Nitroreductase minibinder: notes on the helix 2 and helix 3 interface

The surface covered by the binder is a mostly basic face of a nitroreductase from Actinomycetota. A loop rich in backbone contact points runs along one side, and a strand with a run of nonpolar residues lies beside it, with arginines and lysines spread around both. Nitroreductases are enzymes that reduce nitro compounds. All structures described here are models, and a computer, not a binding experiment, judged whether each mutation strengthened, weakened or preserved binding.

Target sequence: MSGVHHAVLKASGWRVAKRIGGMPVLELTTVGSRSGARRTVVLSAPIVEGERIILVASRGGADRDPAWYRNLVANPRVEVTRGRTTACMVARTANPAERAVLWDRVVAAYGGYATYQGRTEREIPLVICEPCGAGAGDPAG

On the target, the loop is Arg15 to Met23 and the strand segment is Arg39 to Ser44. Arg59, Ala67, Tyr110 and Tyr116 complete the main contact area. The binder is a 78-residue helical minibinder.

Starting binder sequence: QEFFDFSESEDAEEAGEQLLHFAETLLEQSDDKEKAIFEIFDRIQEIQDQFYDLEENDGQDLALIRFVAARLEAVEQQ

Here is the predicted structure of the unmutated complex.
Amino acid sequence: MSGVHHAVLKASGWRVAKRIGGMPVLELTTVGSRSGARRTVVLSAPIVEGERIILVASRGGADRDPAWYRNLVANPRVEVTRGRTTACMVARTANPAERAVLWDRVVAAYGGYATYQGRTEREIPLVICEPCGAGAGDPAG
Amino acid sequence: QEFFDFSESEDAEEAGEQLLHFAETLLEQSDDKEKAIFEIFDRIQEIQDQFYDLEENDGQDLALIRFVAARLEAVEQQ
Repeated sequence: MSGVHHAVLKASGWRVAKRIGGMPVLELTTVGSRSGARRTVVLSAPIVEGERIILVASRGGADRDPAWYRNLVANPRVEVTRGRTTACMVARTANPAERAVLWDRVVAAYGGYATYQGRTEREIPLVICEPCGAGAGDPAG
Repeated sequence: QEFFDFSESEDAEEAGEQLLHFAETLLEQSDDKEKAIFEIFDRIQEIQDQFYDLEENDGQDLALIRFVAARLEAVEQQ
């Protein structure tokens, strides 16, 4: 089963998921903090406002930040793929005032984030992604 | 529900196959499909973090993860 199943999956031409649990789904590509290699993960985004995207570095409430968060702290230029469009974005951690405003909205999008926060003493970071600036590799025009 | 420990896997392909098996089993056996979907998505996050920096990760785990995510979306839309 697994070998044949694997081959069928690779051949099928899969579509990227757009939503799970009512939240948009996207792919985040970061540069590995130790390896320098580009790595892509599938994430949900509880808040998408125009070109601004909010991510939650919850790791299911584990006591350590996820690797993708550590990578973007070290190298904040990331790529976000939504559907078939990949955009350059700059990612940063929400400051305490921003987090206080955003947290209720994050939990409203998916109540499980409150559960994750309850599992750990670390304050789960919120990540704000915004488009790269004009001089950051924008195409001409 | 039985906990899957991906730390026993030595490569991303095996971990991805274990994730797919876990997802299919949980969706088939669960009385609460929404709970199953969230559980599977939590496991996607764990496997991505576990294999994030492995030098032997050639992207085939990403193909399996994309497939599982697309399947979750399809189940939820029903």

Helices 2 and 3 of the binder made the modelled contacts. On helix 2, Phe38 lay against target Gly21 and Tyr110, Phe41 against Ile20, Leu43 and Ser44, and Asp49 formed a salt bridge with Arg59. Gln45 and Gln48 bonded to the backbone of Val42. On helix 3, Leu72 met Ile20, while Glu73 and Glu76 bonded to the loop backbone. This design was the first reference.

The first mutant combined Glu55→Ile/Ile65→Met/Ala69→Gly. It came out behind the reference in the prediction. Glu55, in the loop after helix 2, had made only slight contact with target Arg39. On helix 3, Ile65 rested on Val42 and Ala69 lightly met Ala17 and Ile20. The mutant's placement was too uncertain to read new contacts. Losing a negative charge near Arg39 may have contributed, but the three mutations were not separated. The reference was kept.

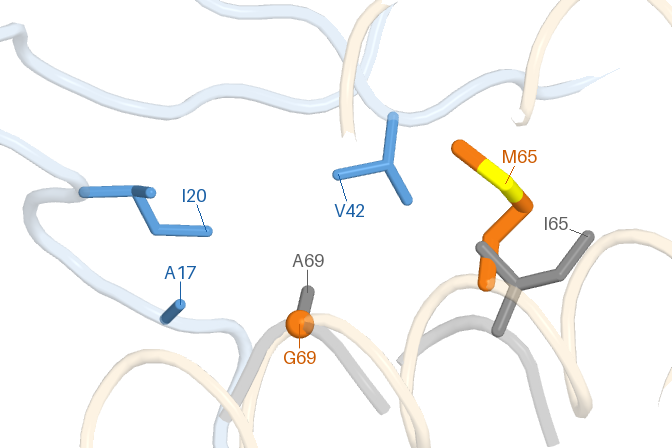
Close-up of Ala69→Gly and Ile65→Met, with old side chains in gray, new ones in orange, and target residues Ala17, Ile20 and Val42 in blue. The close-ups each come from a single predicted structure, whose polar contacts are dashed; the text follows the consensus of the predictions, so the two can differ.

The next mutant carried Glu73→Asp on helix 3. It was predicted to be advantageous and became the new reference. Glu73 had touched target Ala17 and bonded to the backbone of Lys18 and Arg19. The shorter Asp73 kept its place against Ala17 and its bond to Lys18, but not the one to Arg19. Binder Leu64 also lost its contact with Leu9. The negative charge was preserved, which probably suits this basic loop, yet the contacts do not explain why the shorter acid scored higher.

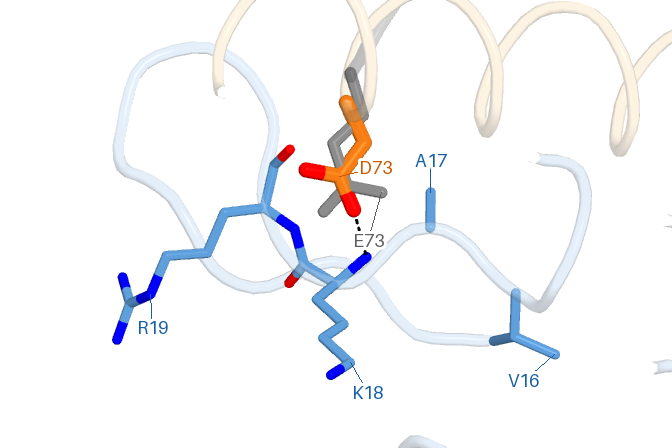
Close-up of Glu73→Asp with target residues Val16, Ala17, Lys18 and Arg19.

Asp53→Ser/Arg71→His/Glu76→Leu came together in the following mutant. Predicted affinity fell sharply, and the reference stayed in place. Asp53, near the end of helix 2, had formed salt bridges with target Arg64 and Arg70. Arg71 had no lasting contact, and Glu76, late in helix 3, bonded to the backbone of Gly21. No reliable placement was obtained for the mutant. Two acidic side chains were lost on a basic surface, a likely handicap, but this mutant could not show which mutation mattered.

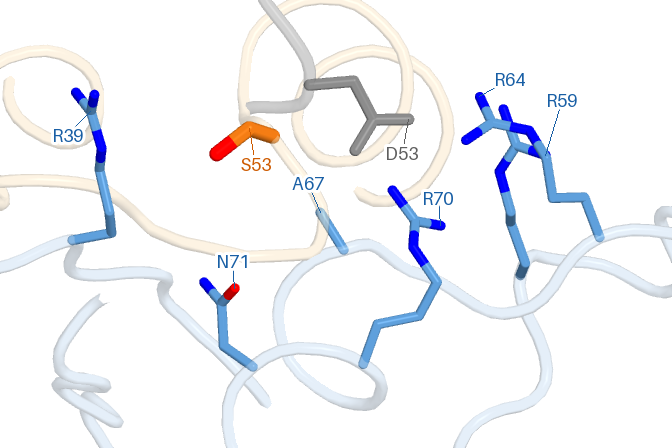
Close-up of Asp53→Ser, with the mutant laid onto the earlier design's pose and target residues Arg39, Arg59, Arg64, Ala67, Arg70 and Asn71 drawn.

Phe38→Asn, on helix 2, was tested alone. It was predicted to be strongly deleterious, so the reference did not change. Phe38 had rested on target Gly21 and Tyr110; the model could not place the Asn38 mutant with confidence. The likely reason is polarity: a small amide is a poor replacement for a large nonpolar ring beside Tyr110.

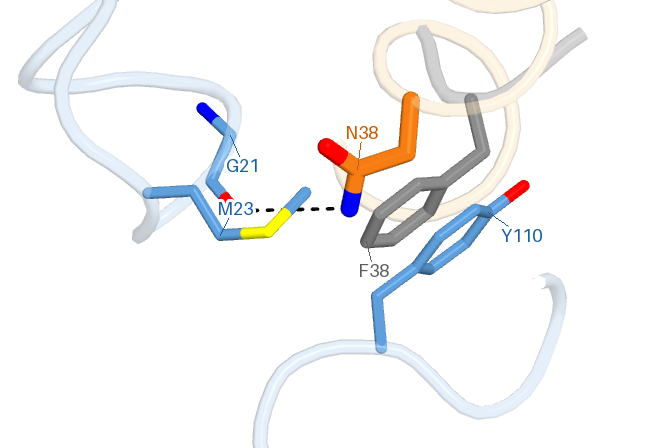
Close-up of Phe38→Asn with target residues Gly21, Met23 and Tyr110.

In the Phe67→Gln mutant, a helix 3 aromatic gave way to a polar side chain. The mutation was predicted to be neutral and was not carried forward. Phe67 had sat against target Ser12. Gln67 instead bonded to His6 and lay against Leu9, and the whole pose shifted somewhat. The new polar contact may have offset the lost aromatic one.

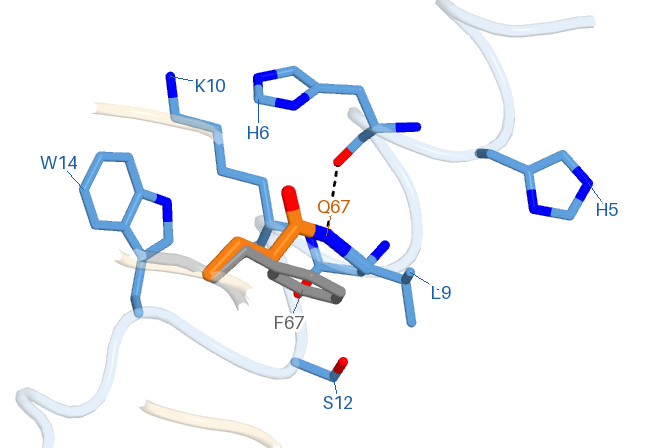
Close-up of Phe67→Gln with target residues His5, His6, Leu9, Lys10, Ser12 and Trp14.

Glu76→Leu was then tried by itself. It was predicted to be very damaging, and the reference stood. The Glu76 side chain had bonded to the backbone of target Gly21, and the mutant had no dependable pose. Leucine can neither form that hydrogen bond nor carry the negative charge, which probably accounts for the drop. This mutation alone was enough to cause a large predicted loss, so the earlier triple mutant containing it need not owe its fall to Asp53→Ser or Arg71→His.

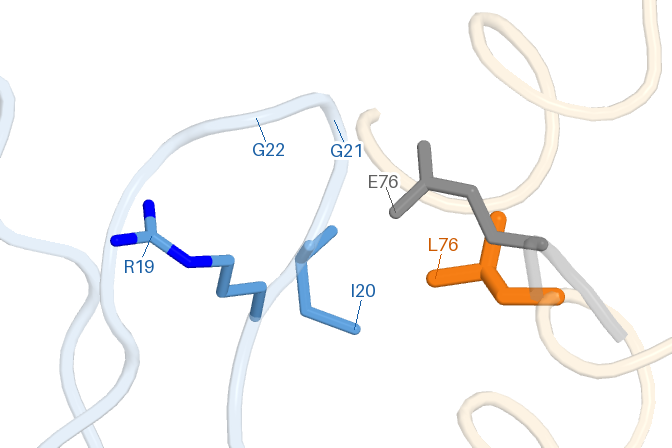
Close-up of Glu76→Leu with target residues Arg19, Ile20, Gly21 and Gly22.

With Leu72→Gly, the side chain facing target Ile20 from helix 3 was removed. Predicted affinity fell by a wide margin, and the mutant was set aside. Leu72 had made a nonpolar contact with Ile20, whereas Gly72 left the complex without a trustworthy placement. Glycine has no side chain to fill that space, the simplest reading of the loss.

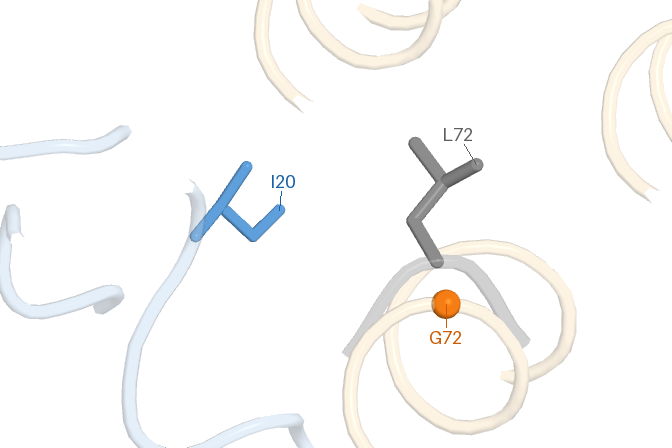
Close-up of Leu72→Gly with target residue Ile20.

Tyr52→Phe, on helix 2, removed a single hydroxyl group. The change was predicted to be harmless, neither gaining nor losing appreciably, and Tyr52 stayed in the reference. Tyr52 had lain against target Arg39 and Ala67 and bonded to Asn71. Phe52 gave up that bond, kept both neighbors and added Val41 and Trp68, while binder Leu64 regained Leu9. The retained aromatic ring probably made up for the missing hydroxyl.

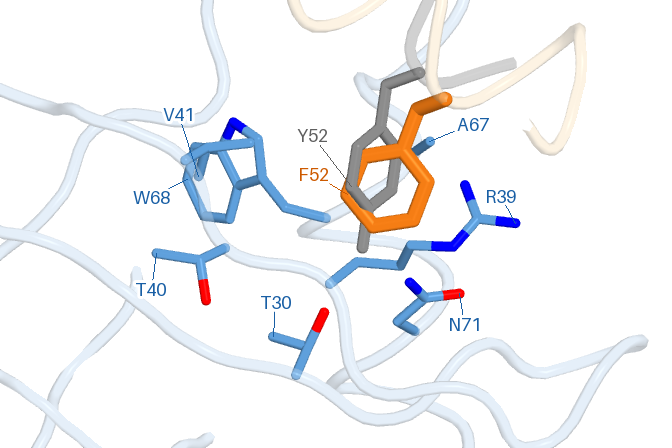
Close-up of Tyr52→Phe with target residues Thr30, Arg39, Thr40, Val41, Ala67, Trp68 and Asn71.

Asn57→Ala/Leu72→Phe/Glu76→Gln formed the next mutant. It came out far behind in the prediction, leaving the reference unchanged. Loop residue Asn57 had only grazed target Arg39, Leu72 had met Ile20, and Glu76 had bonded to the backbone of Gly21. None of the replacements could be placed with confidence. Glutamine can still form hydrogen bonds but lacks glutamate's charge, which may have hurt here. The shares of the three mutations remain unknown.

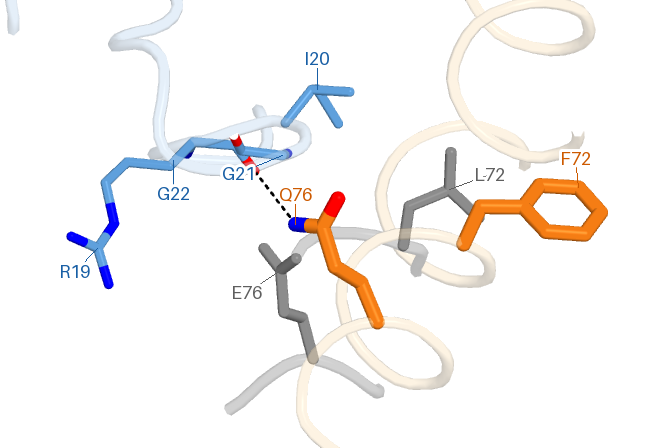
Close-up of Glu76→Gln and Leu72→Phe with target residues Arg19, Ile20, Gly21 and Gly22.

Another triple mutant joined Phe41→Tyr/Gln48→Lys/Leu72→Glu. The combination was predicted to be severely harmful and was dropped. Phe41, on helix 2, had rested on target Ile20 and Ser44. Gln48 had touched Val41 and Val42 and bonded to the Val42 backbone, and Leu72 had covered Ile20. The mutant's own contacts could not be read. A charged Glu72 facing nonpolar Ile20 is a plausible problem, though the effects of the other two mutations were not isolated.

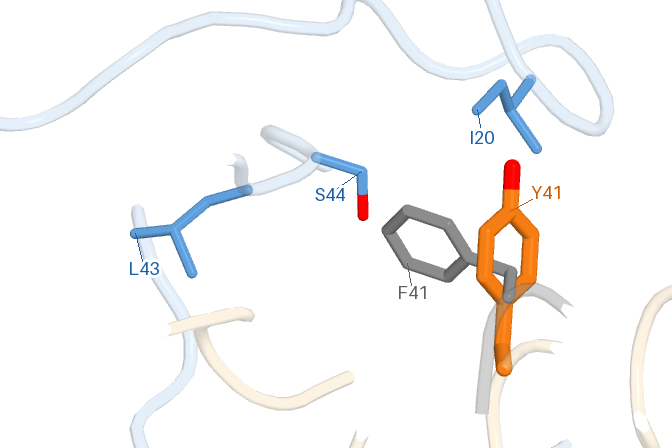
Close-up of Phe41→Tyr, with the mutant laid onto the earlier design's pose and target residues Ile20, Leu43 and Ser44 drawn.

Asp53→Glu lengthened an acidic side chain on helix 2. It was predicted to be tolerated, with affinity about level, and the reference kept Asp53. Asp53 had formed salt bridges with target Arg64 and Arg70, while Glu53 held no lasting contact. Those salt bridges therefore seem to have added little to the prediction, perhaps because a negative charge remained nearby.

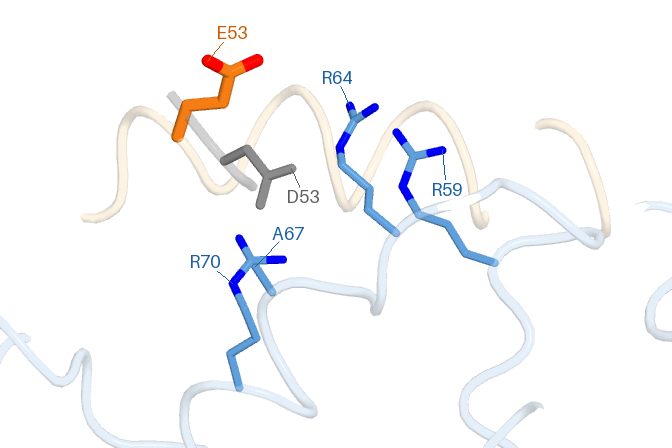
Close-up of Asp53→Glu with target residues Arg59, Arg64, Ala67 and Arg70.

Position 38 was revisited with Phe38→Met. This mutant came out ahead in the prediction and became the reference. Phe38 had lain against target Gly21 and Tyr110; Met38 kept Tyr110 and exchanged Gly21 for Ile20. Binder Arg66 no longer rested on Glu27. A flexible, nonpolar methionine probably suits the space between Ile20 and Tyr110.

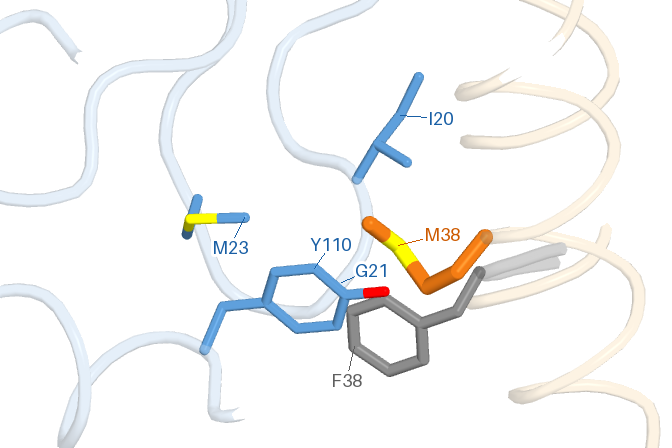
Close-up of Phe38→Met with target residues Ile20, Gly21, Met23 and Tyr110.

Ala63→Asp placed a negative charge early in helix 3. Predicted affinity stayed about the same, and the mutation was not adopted. Ala63 had only brushed target Leu9 and Lys10, and Asp63 made no lasting contact, even with the lysine close by. Binder Tyr52 also lost its contact with Ala67. A position with so little contact probably had little to lose.

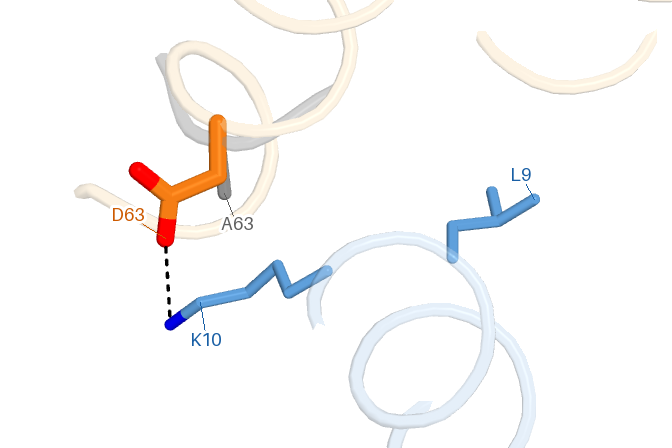
Close-up of Ala63→Asp with target residues Leu9 and Lys10.

Phe6→Leu/Glu34→Asn/Tyr52→Ala were introduced together. The mutant was predicted to be beneficial, and all three mutations entered the reference. Position 6, in a loop, and position 34, on helix 2, had no lasting target contact before or after. Tyr52 had lain against target Arg39, Val41 and Ala67, with its backbone bonded to Arg39; the small Ala52 made only faint contact with Arg39 and Ala67. The interface thus lost contacts while the prediction improved. The contacts do not explain the gain, and it cannot be assigned to any one mutation.

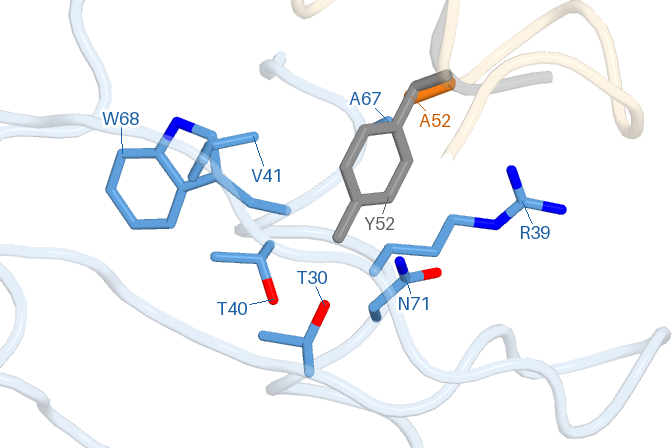
Close-up of Tyr52→Ala with target residues Thr30, Arg39, Thr40, Val41, Ala67, Trp68 and Asn71.

Met38→Asn tested asparagine again, now against the Met38 reference. It was predicted to be highly detrimental, and Met38 was retained. Met38 had touched target Ile20 and Tyr110. Asn38 kept Tyr110 but lost Ile20, and the backbone bond from binder Glu55 to Arg39 disappeared. As before, a short polar side chain was probably a poor match for this nonpolar contact.

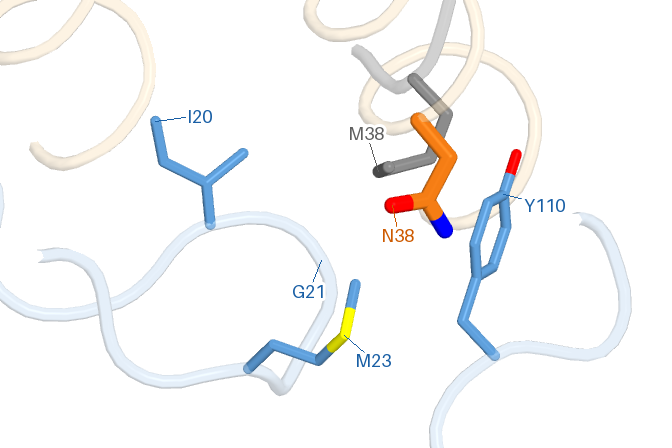
Close-up of Met38→Asn with target residues Ile20, Gly21, Met23 and Tyr110.

Glu39→Val changed the neighboring helix 2 residue. This mutation was predicted to be neutral, and the reference was left as it was. Neither Glu39 nor Val39 had a lasting contact with the target, which fits the flat result. The backbone bond from binder Glu55 to target Arg39 was again missing, without a noticeable predicted cost.

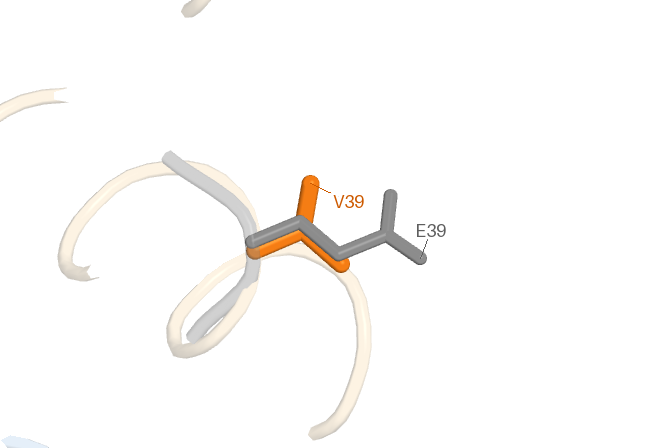
Close-up of Glu39→Val, where no target residue is close enough to be drawn.

Ala70→Val enlarged a small helix 3 side chain. Predicted affinity neither rose nor fell appreciably, and Ala70 remained in the reference. Ala70 had rested on target Arg15; Val70 added Val16 and Ala17. Binder Phe67 gained Val8, while Glu55 lost its backbone bond to Arg39. The extra nonpolar contact may have been balanced by changes elsewhere.

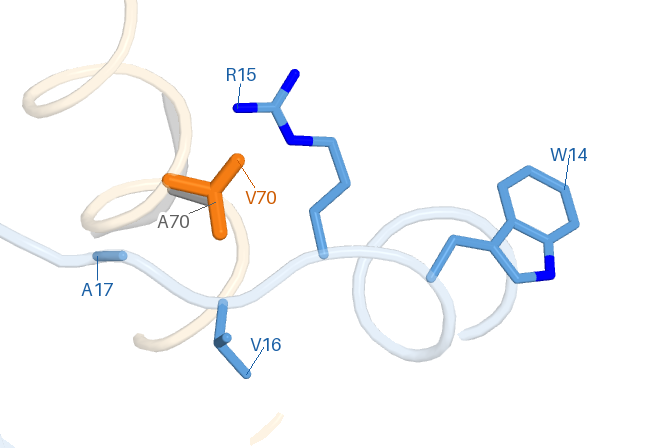
Close-up of Ala70→Val with target residues Trp14, Arg15, Val16 and Ala17.

The overall best design was therefore the mutant that brought in Phe6→Leu/Glu34→Asn/Tyr52→Ala, on top of Glu73→Asp and Phe38→Met. Its predicted affinity was far above that of the starting design, and its modelled interface was confident.

Final binder sequence: QEFFDLSESEDAEEAGEQLLHFAETLLEQSDDKNKAIMEIFDRIQEIQDQFADLEENDGQDLALIRFVAARLDAVEQQ

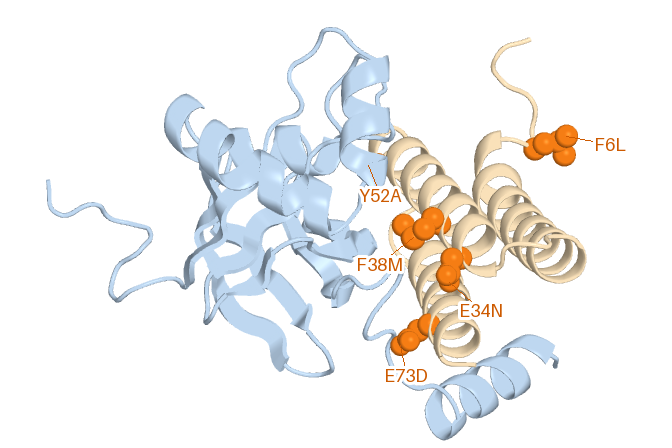
The whole final complex, with the target in pale blue, the binder in pale orange, and the side chains that differ from the start shown as orange spheres.

For this target, the predictions favor a binder that sets nonpolar side chains around target Ile20 and acidic ones along the neighboring loop backbone. Position 38 wanted a nonpolar side chain: methionine was preferred to phenylalanine, and asparagine failed badly against both. Position 72 needed side-chain bulk, since glycine was very costly; leucine is the safe choice, because phenylalanine and glutamate were tried only within losing combinations. Position 76 favored glutamate, which bonds to the Gly21 backbone. Leucine there was very costly, and glutamine remains doubtful because it was never tested alone. At position 73 the shorter acid, aspartate, was preferred.

The final model also relies on Phe41 against Ile20 and the strand, Gln45 and Gln48 on the Val42 backbone, Asp42 with Tyr116, Asp49 with Arg59, and Arg66 with Glu27. Positions 42, 45, 49 and 66 were never varied, and 41 and 48 changed only in a losing combination, so keeping them is a cautious choice, not a tested rule.

Other positions were more forgiving. Changes at 39, 63, 67 and 70 were roughly neutral, as was Asp53→Glu. Position 52 accepted phenylalanine, and alanine appeared there in a winning combination, so a large aromatic does not seem essential. What to avoid, according to these predictions, is a polar residue at 38, an empty position 72, or a nonpolar residue in place of Glu76. More contacts did not reliably mean a better prediction, so a contact count alone is a weak guide here.